How can a helical binder hold on to a surface made of loops, where greasy side chains, charged groups and exposed backbone lie close together? Covering the nonpolar parts is generally favorable, but any polar group stripped of its water needs a new partner. The site considered here, on a pentapeptide repeat-containing protein from Burkholderia pseudomallei, poses this problem.

Target sequence: MSTLSGNFFVLKNVDSDKILWQGIAASATAAIEAAVATGADLNGIDMCGFDLTGLSCGCAKMAGAEYKGATLRNANLAGSDFTGATFAGADLRGANFGGCVMKGANLSGAMVDEGTSFKGTEW

Starting minibinder, 67 residues: NVLRRLMGRAGAKIRLAKETGSADLRKDYMDDARSLTISIANVKGIPLEEYGAASDKELIRKFEALQ

Backbone model:
């Protein structure tokens, strides 16, 4: 039996450098999923440029989150609060935003396709 | 071209919504059309807030204006 090791992640607020979550995780998606699982307030989390393909973190508190240039292909974000968040230039193909609060969210230049869902979103 | 595919699929959902006698199916088709139309507006760089509250009739008009 072998012990798997992960990388250390520090997830910070984009403006204040406040640490919102830190710990060992196998991947960026695992780190964010762990943070969401705590019920933590992840408002303003800086995820710019991250590869979050297949992320599964519905019902997250992520107002003001920064996903500029991130990859969120096939991510399930359903029921989350993205008030004022930015997805500028992000890859959103296949992503599920069903039931999300999207008031003030910035999707300028984001990549979408027929698999991307905005069903039930609030704008 | 993703825009053309989105346009075609949204139009098809609107057509299915107009053709069905089922209220449940009509709602589902229009929910699909709304989602696709939001994606179309995003590709075209148009503000998205107007689509969340639009009635089915308003959504159809907004979709037609995007073509």

All structures and effects on binding are computed by a model, and none is measured. Each variant is compared with the parent sequence, the best design up to that point. Residues numbered above 100 belong to the target, and all others mentioned belong to the binder.

What happens when p.Asp28Asn/p.Asp32Ile removes two negative charges from helix 2?

Prediction: The modelled interaction gets weaker. In the parent sequence, Asp28 and Asp32 form salt bridges with target Lys119, whereas the variant cannot be placed on the target with confidence. Loss of charge pairing is a likely cause, although the two mutations cannot be judged separately.

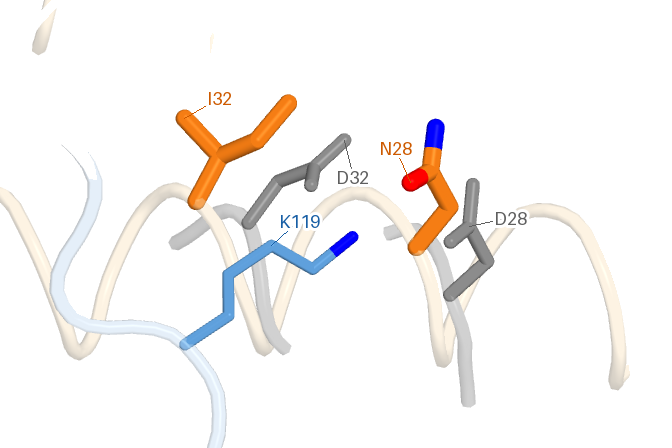
The p.Asp28Asn/p.Asp32Ile variant laid onto the parent pose near Lys119, with old side chains gray, new ones orange and target residues blue. Each close-up shows one of several predicted models, with close polar atoms joined by dashes; only those that persist from model to model count as bonds in the text.

How does p.Leu48Arg, in helix 3, fare?

Prediction: It scores below the parent sequence. Leu48 rests against target Trp123, and with arginine no reliable binding arrangement emerges. A long, charged side chain probably suits this spot beside the indole ring less well than a compact nonpolar one.

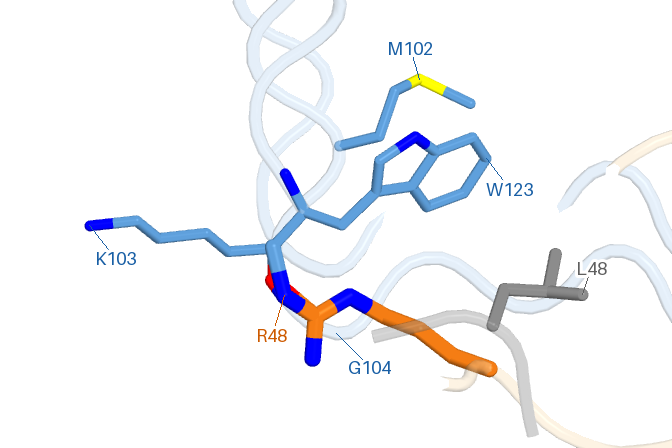
The p.Leu48Arg mutation with target Met102, Lys103, Gly104 and Trp123.

In helix 1, what is the effect of p.Arg9Ile?

Prediction: Predicted affinity falls. Arg9 lies against target Glu114 and forms a salt bridge with it, while the variant's placement is uncertain. Isoleucine cannot pair with a carboxylate, which may matter in this parent sequence.

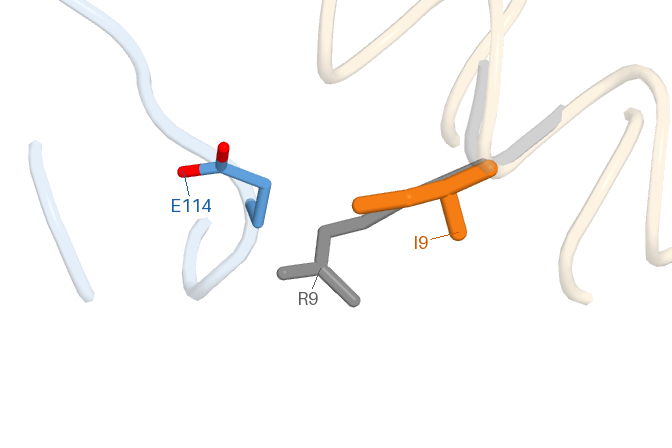
The p.Arg9Ile variant laid onto the parent pose beside target Glu114.

What follows from removing a hydroxyl in helix 2 with p.Ser39Ala?

Prediction: The calculation disfavors it. Ser39 only grazes target Val112, Thr116 and Phe118, yet the alanine variant has no dependable pose. These faint contacts do not explain the result.

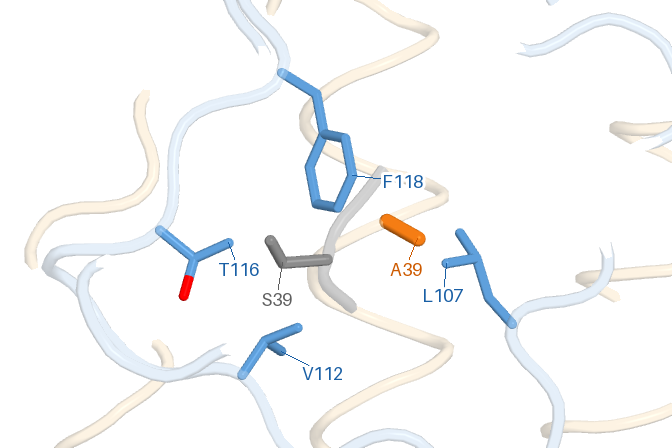
The p.Ser39Ala mutation with target Leu107, Val112, Thr116 and Phe118.

How does the design respond to p.Asn42Ile, further along helix 2?

Prediction: The modelled interaction gets much stronger, and this variant becomes the parent sequence. Asn42 touches target Leu107 and hydrogen-bonds to the backbone of Ala110. Ile42 gives up that bond and nestles among Leu107, Ala110, Val112 and Phe118. Covering this hydrophobic patch appears to outweigh both the lost hydrogen bond and the salt bridge from Arg9 to Glu114, which also disappears.

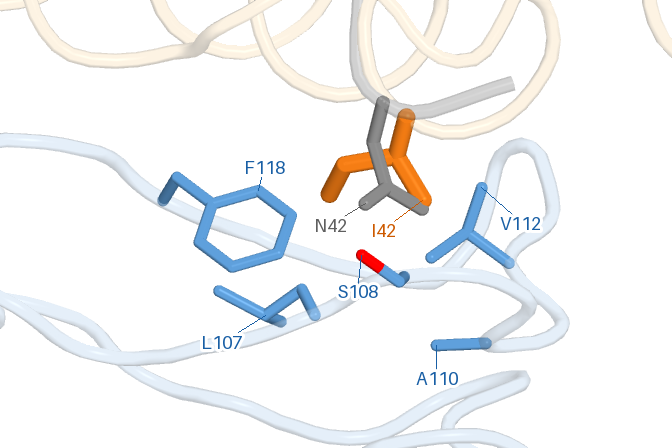
The p.Asn42Ile mutation among target Leu107, Ser108, Ala110, Val112 and Phe118.

What does p.Val2Trp do at the start of helix 1?

Prediction: Predicted affinity falls sharply. Val2 touches target Asp113, and tryptophan extends to Val112 and Glu114 as well. Asp31 and Ser35 gain contacts with target Lys119, but Arg5 and Arg9 no longer lie against Glu114. The bulky ring may win its extra surface by disturbing the rest of helix 1.

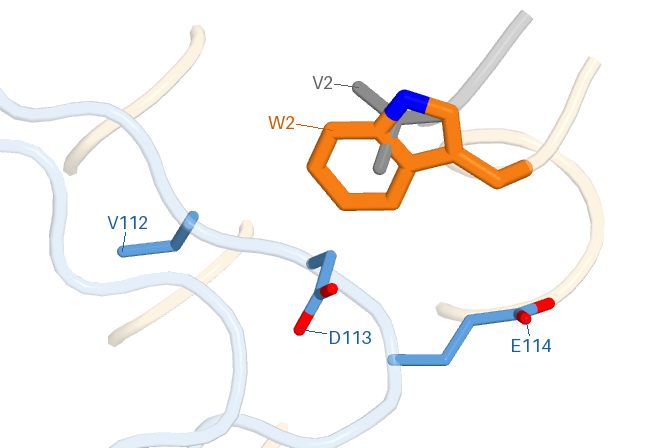
The p.Val2Trp mutation beside target Val112, Asp113 and Glu114.

Where does p.Ser35Ile, in the middle of helix 2, rank?

Prediction: It scores far below the parent sequence. Ser35 fits against target Phe118 and Lys119 and hydrogen-bonds to the Phe118 backbone. With isoleucine the model finds no convincing complex, plausibly because a branched hydrocarbon crowds that backbone and offers it no polar partner.

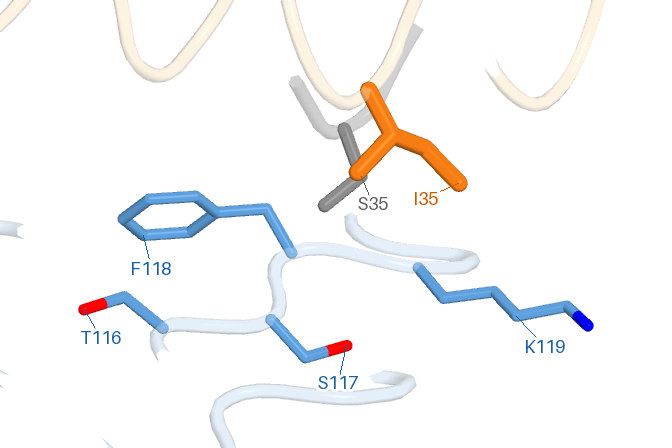
The p.Ser35Ile mutation with target Thr116, Ser117, Phe118 and Lys119.

What comes of placing proline in helix 3 with p.Leu48Pro?

Prediction: Predicted affinity rises, and the mutation is carried forward. Leu48 touches target Leu107 and Trp123 in the parent sequence. Pro48 keeps only the Trp123 contact, but neighboring Glu49 now meets that residue too. Proline rings often sit well against aromatic rings, and proline near the start of a helix can stiffen the backbone, so either effect may contribute.

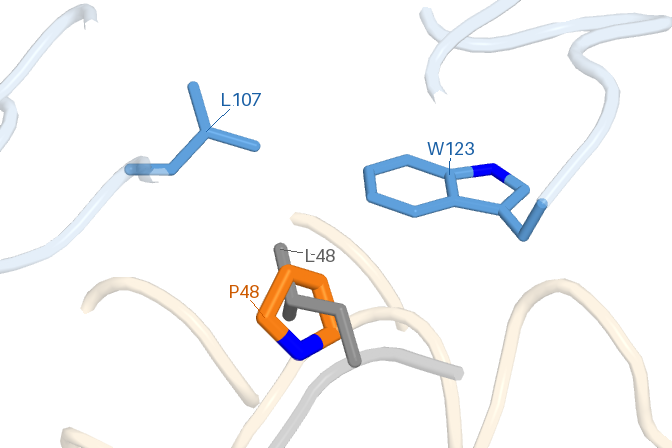
The p.Leu48Pro mutation with target Leu107 and Trp123.

How does p.Ile42Arg/p.Glu49Gln, spanning helices 2 and 3, compare?

Prediction: The pair is strongly disfavored by the calculation. Ile42 covers the hydrophobic patch and Glu49 leans on target Trp123, but the variant's contacts cannot be assigned reliably. Pushing a charge into the patch seems the likelier problem, though this variant does not isolate it.

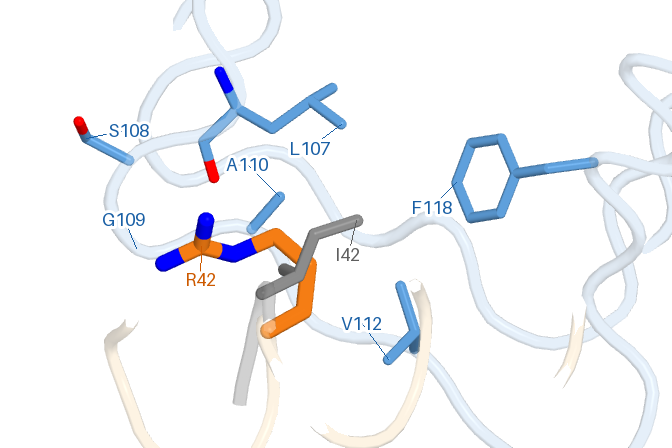
The p.Ile42Arg mutation near target Leu107, Ala110, Val112 and Phe118.

What if p.Ile42Trp puts an aromatic ring on helix 2?

Prediction: The modelled interaction gets much weaker. The fit of Ile42 among target Leu107, Ala110, Val112 and Phe118 gives way to an uncertain pose. Hydrophobicity alone seems insufficient, as the broad, rigid indole is probably too large for the space.

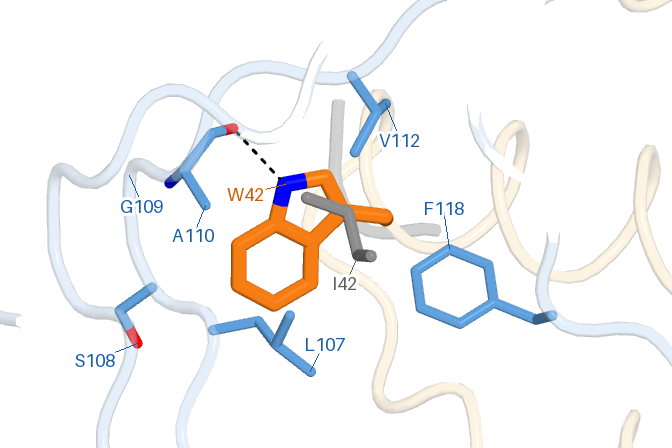
The p.Ile42Trp mutation near target Leu107, Ala110, Val112 and Phe118.

What is the result of exchanging polar residues in helix 2 with p.Ser35Asn?

Prediction: Computed affinity falls. Asn35 keeps the hydrogen bond to the target Phe118 backbone and the contact with Lys119, but loses serine's close packing with Phe118. Elsewhere, Val2 leaves Asp113, Arg9 leaves Glu114, and Asp28 loses its salt bridge to Lys119. Together with the isoleucine variant, this suggests that position 35 needs to stay small.

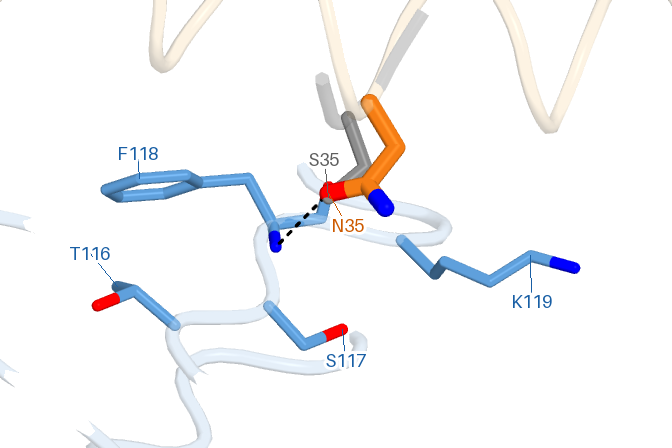
The p.Ser35Asn mutation with target Thr116, Ser117, Phe118 and Lys119.

How does p.Leu6Lys/p.Gly52Phe, in helices 1 and 3, turn out?

Prediction: This variant scores far below the parent sequence. Lys6 retains leucine's contact with target Glu114 and adds hydrogen bonds to the backbone of Asp113 and Thr116. Phe52 presses on Trp123, which glycine scarcely reaches. However, Ser39 parts from Val112, Ile42 from Ala110, and Pro48 from Trp123. The new contacts seem to come at the expense of existing packing, and either mutation could be responsible.

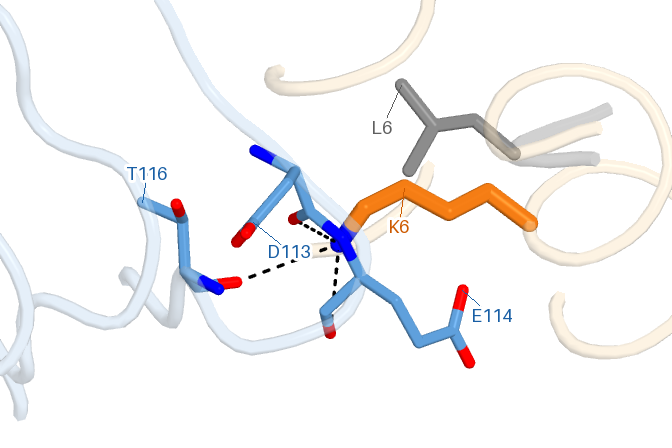
The p.Leu6Lys mutation with target Asp113, Glu114 and Thr116.

What does the calculation make of p.Ile38Tyr in helix 2?

Prediction: It is heavily disfavored. Tyr38 contacts target Phe118 and Trp123 just as isoleucine does, while Ile42 loses touch with Ala110. The larger ring may prop the helix away from the patch, but so small a change in contacts hardly explains the size of the drop.

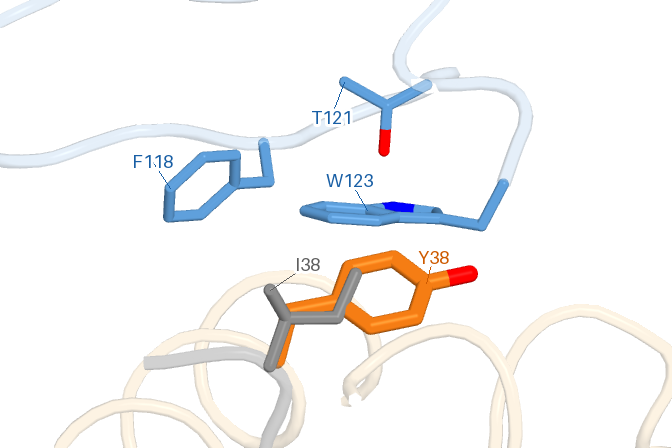
The p.Ile38Tyr mutation with target Phe118, Thr121 and Trp123.

What happens with p.Ile46Leu/p.Ala53Arg, in a binder loop and helix 3?

Prediction: The pair scores above the parent sequence, and both mutations are kept. Neither isoleucine nor leucine at position 46 makes a lasting target contact. Ala53 only brushes target Trp123, whereas Arg53 lies along it and hydrogen-bonds to its backbone. That longer reach is a plausible explanation, but an indirect contribution from the loop cannot be excluded.

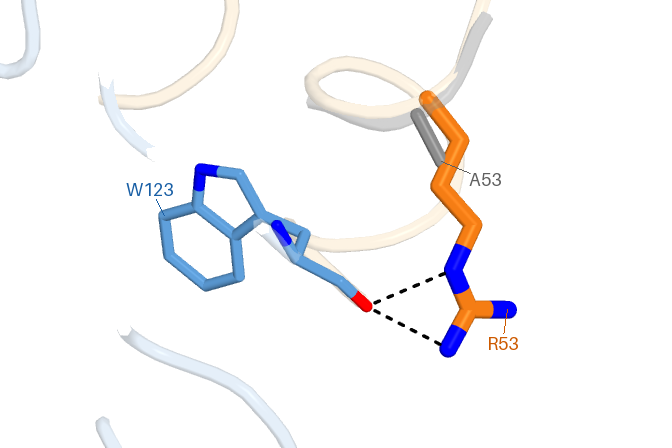
The p.Ala53Arg mutation beside target Trp123.

How does p.Arg9Met/p.Gly52Phe, in helices 1 and 3, perform?

Prediction: Predicted affinity falls steeply. Met9 touches target Glu114 as arginine does, and Phe52 reaches Glu122 and Trp123. Meanwhile Glu49 and Arg53 lose their packing with Trp123, and Ser39 leaves Val112. Both variants carrying Phe52 fare badly, which suggests that it crowds its neighbors, although neither tests it alone.

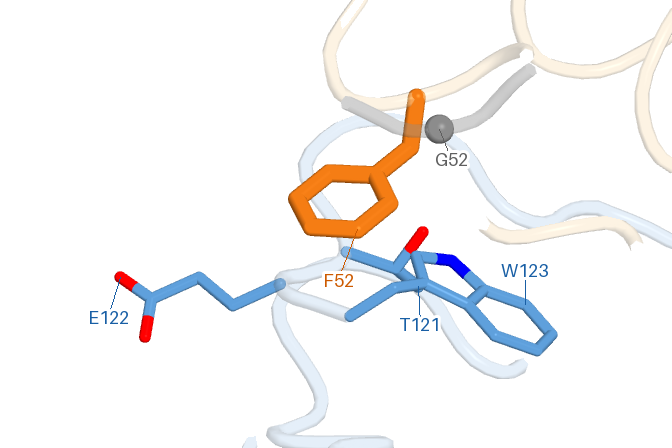
The p.Gly52Phe mutation with target Thr121, Glu122 and Trp123.

What effect does p.Arg9Tyr/p.Asp31Arg have in helices 1 and 2?

Prediction: The modelled interaction is about unchanged, and the parent sequence stays. Tyr9 takes over arginine's contact with target Glu114. Arg31 settles against Lys119, which Asp31 hardly meets, and the Asp28 salt bridge to that lysine is lost. These positions may be tolerant in this background, or gains and losses may cancel.

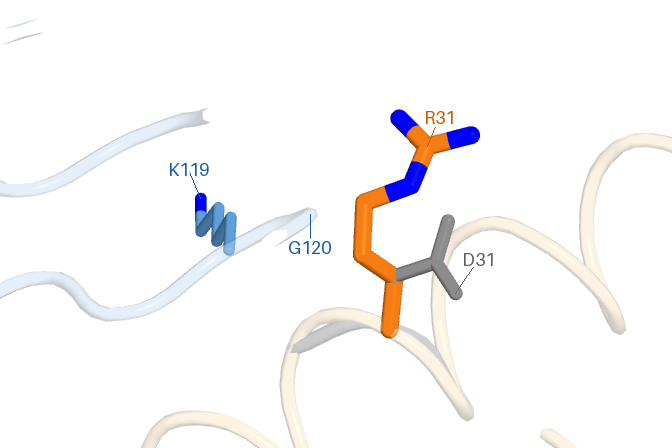
The p.Asp31Arg mutation with target Lys119 and Gly120.

What follows when p.Ile42Glu adds an acid to helix 2?

Prediction: Modelled binding gets far weaker. Ile42 sits in the target's nonpolar patch, and the glutamate variant yields no trustworthy pose. A carboxylate there would presumably shed water without finding a compensating charge.

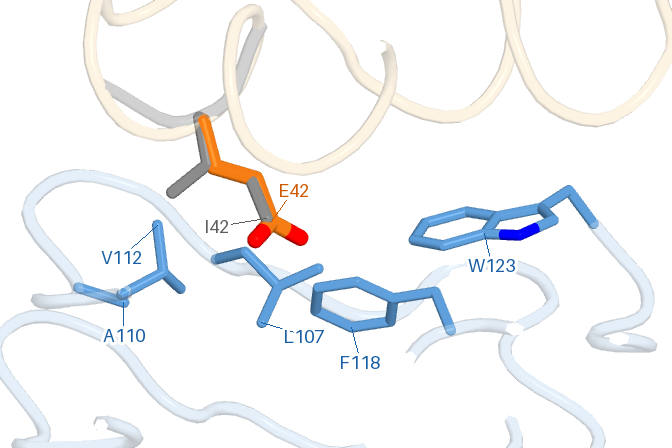
The p.Ile42Glu variant laid onto the parent pose among target Leu107, Ala110, Val112, Phe118 and Trp123.

Where does p.Pro48Asp/p.Glu49Tyr, at adjacent positions in helix 3, rank?

Prediction: It scores far below the parent sequence. Pro48 and Glu49 both touch target Trp123. Tyr49 keeps that contact and adds Leu107, but Asp48 has no stable hold on the target. As with arginine earlier, a charge at position 48 may be a poor substitute for nonpolar packing, though the tyrosine could share the blame.

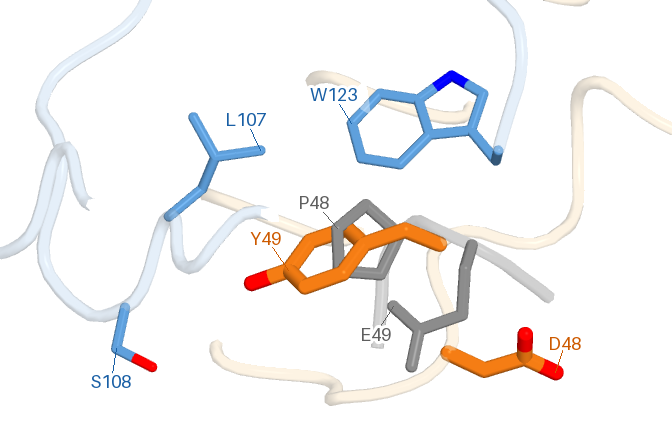
The p.Pro48Asp/p.Glu49Tyr mutations with target Leu107, Ser108 and Trp123.

What does shortening a helix 3 side chain with p.Arg53Val do?

Prediction: Predicted affinity holds roughly level, so Arg53 is retained. Valine still rests against target Trp123 but lacks arginine's hydrogen bond to its backbone. This suggests that packing matters more here than the bond or the charge.

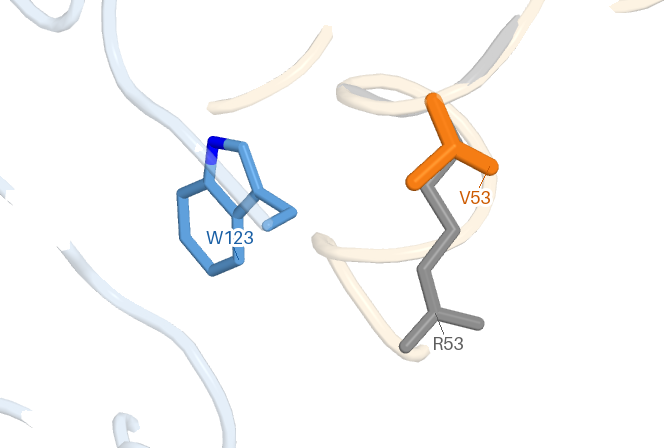
The p.Arg53Val mutation beside target Trp123.

The best design overall carries p.Asn42Ile/p.Ile46Leu/p.Leu48Pro/p.Ala53Arg. It scores far above the starting design, and its interface is predicted with confidence.

Final sequence: NVLRRLMGRAGAKIRLAKETGSADLRKDYMDDARSLTISIAIVKGLPPEEYGRASDKELIRKFEALQ

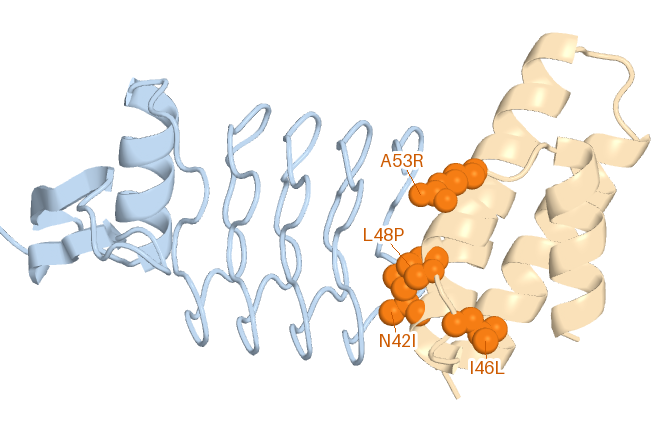
The whole final complex, with the target pale blue, the binder pale orange and side chains that differ from the start as orange spheres.

For this target, the predictions favor a close-fitting nonpolar center on helix 2. Binder position 42 does best with a medium-sized aliphatic side chain, isoleucine among those tried, against target Leu107, Ala110, Val112 and Phe118. Isoleucine is also preferred at 38, beside Phe118 and Trp123. Serine is favored at 35, where it is small and can hydrogen-bond to the Phe118 backbone, and at 39, beside Val112.

Around that center, the calculation favors framing target Trp123 with proline at 48, glycine at 52 and a side chain at 53 that reaches it, whether arginine or valine. Complementary charges line the edge, with Arg5 facing target Glu114 and Asp28 and Asp32 facing Lys119, although the Asp28 salt bridge appears expendable in at least one variant.

The predictions argue against charge or great bulk at 42, charge at 48, larger residues at 35, aromatic rings at 2, 38 and probably 52, and removing the acids at 28 and 32 together. Added contacts tend to be disfavored when they displace packing that is already in place.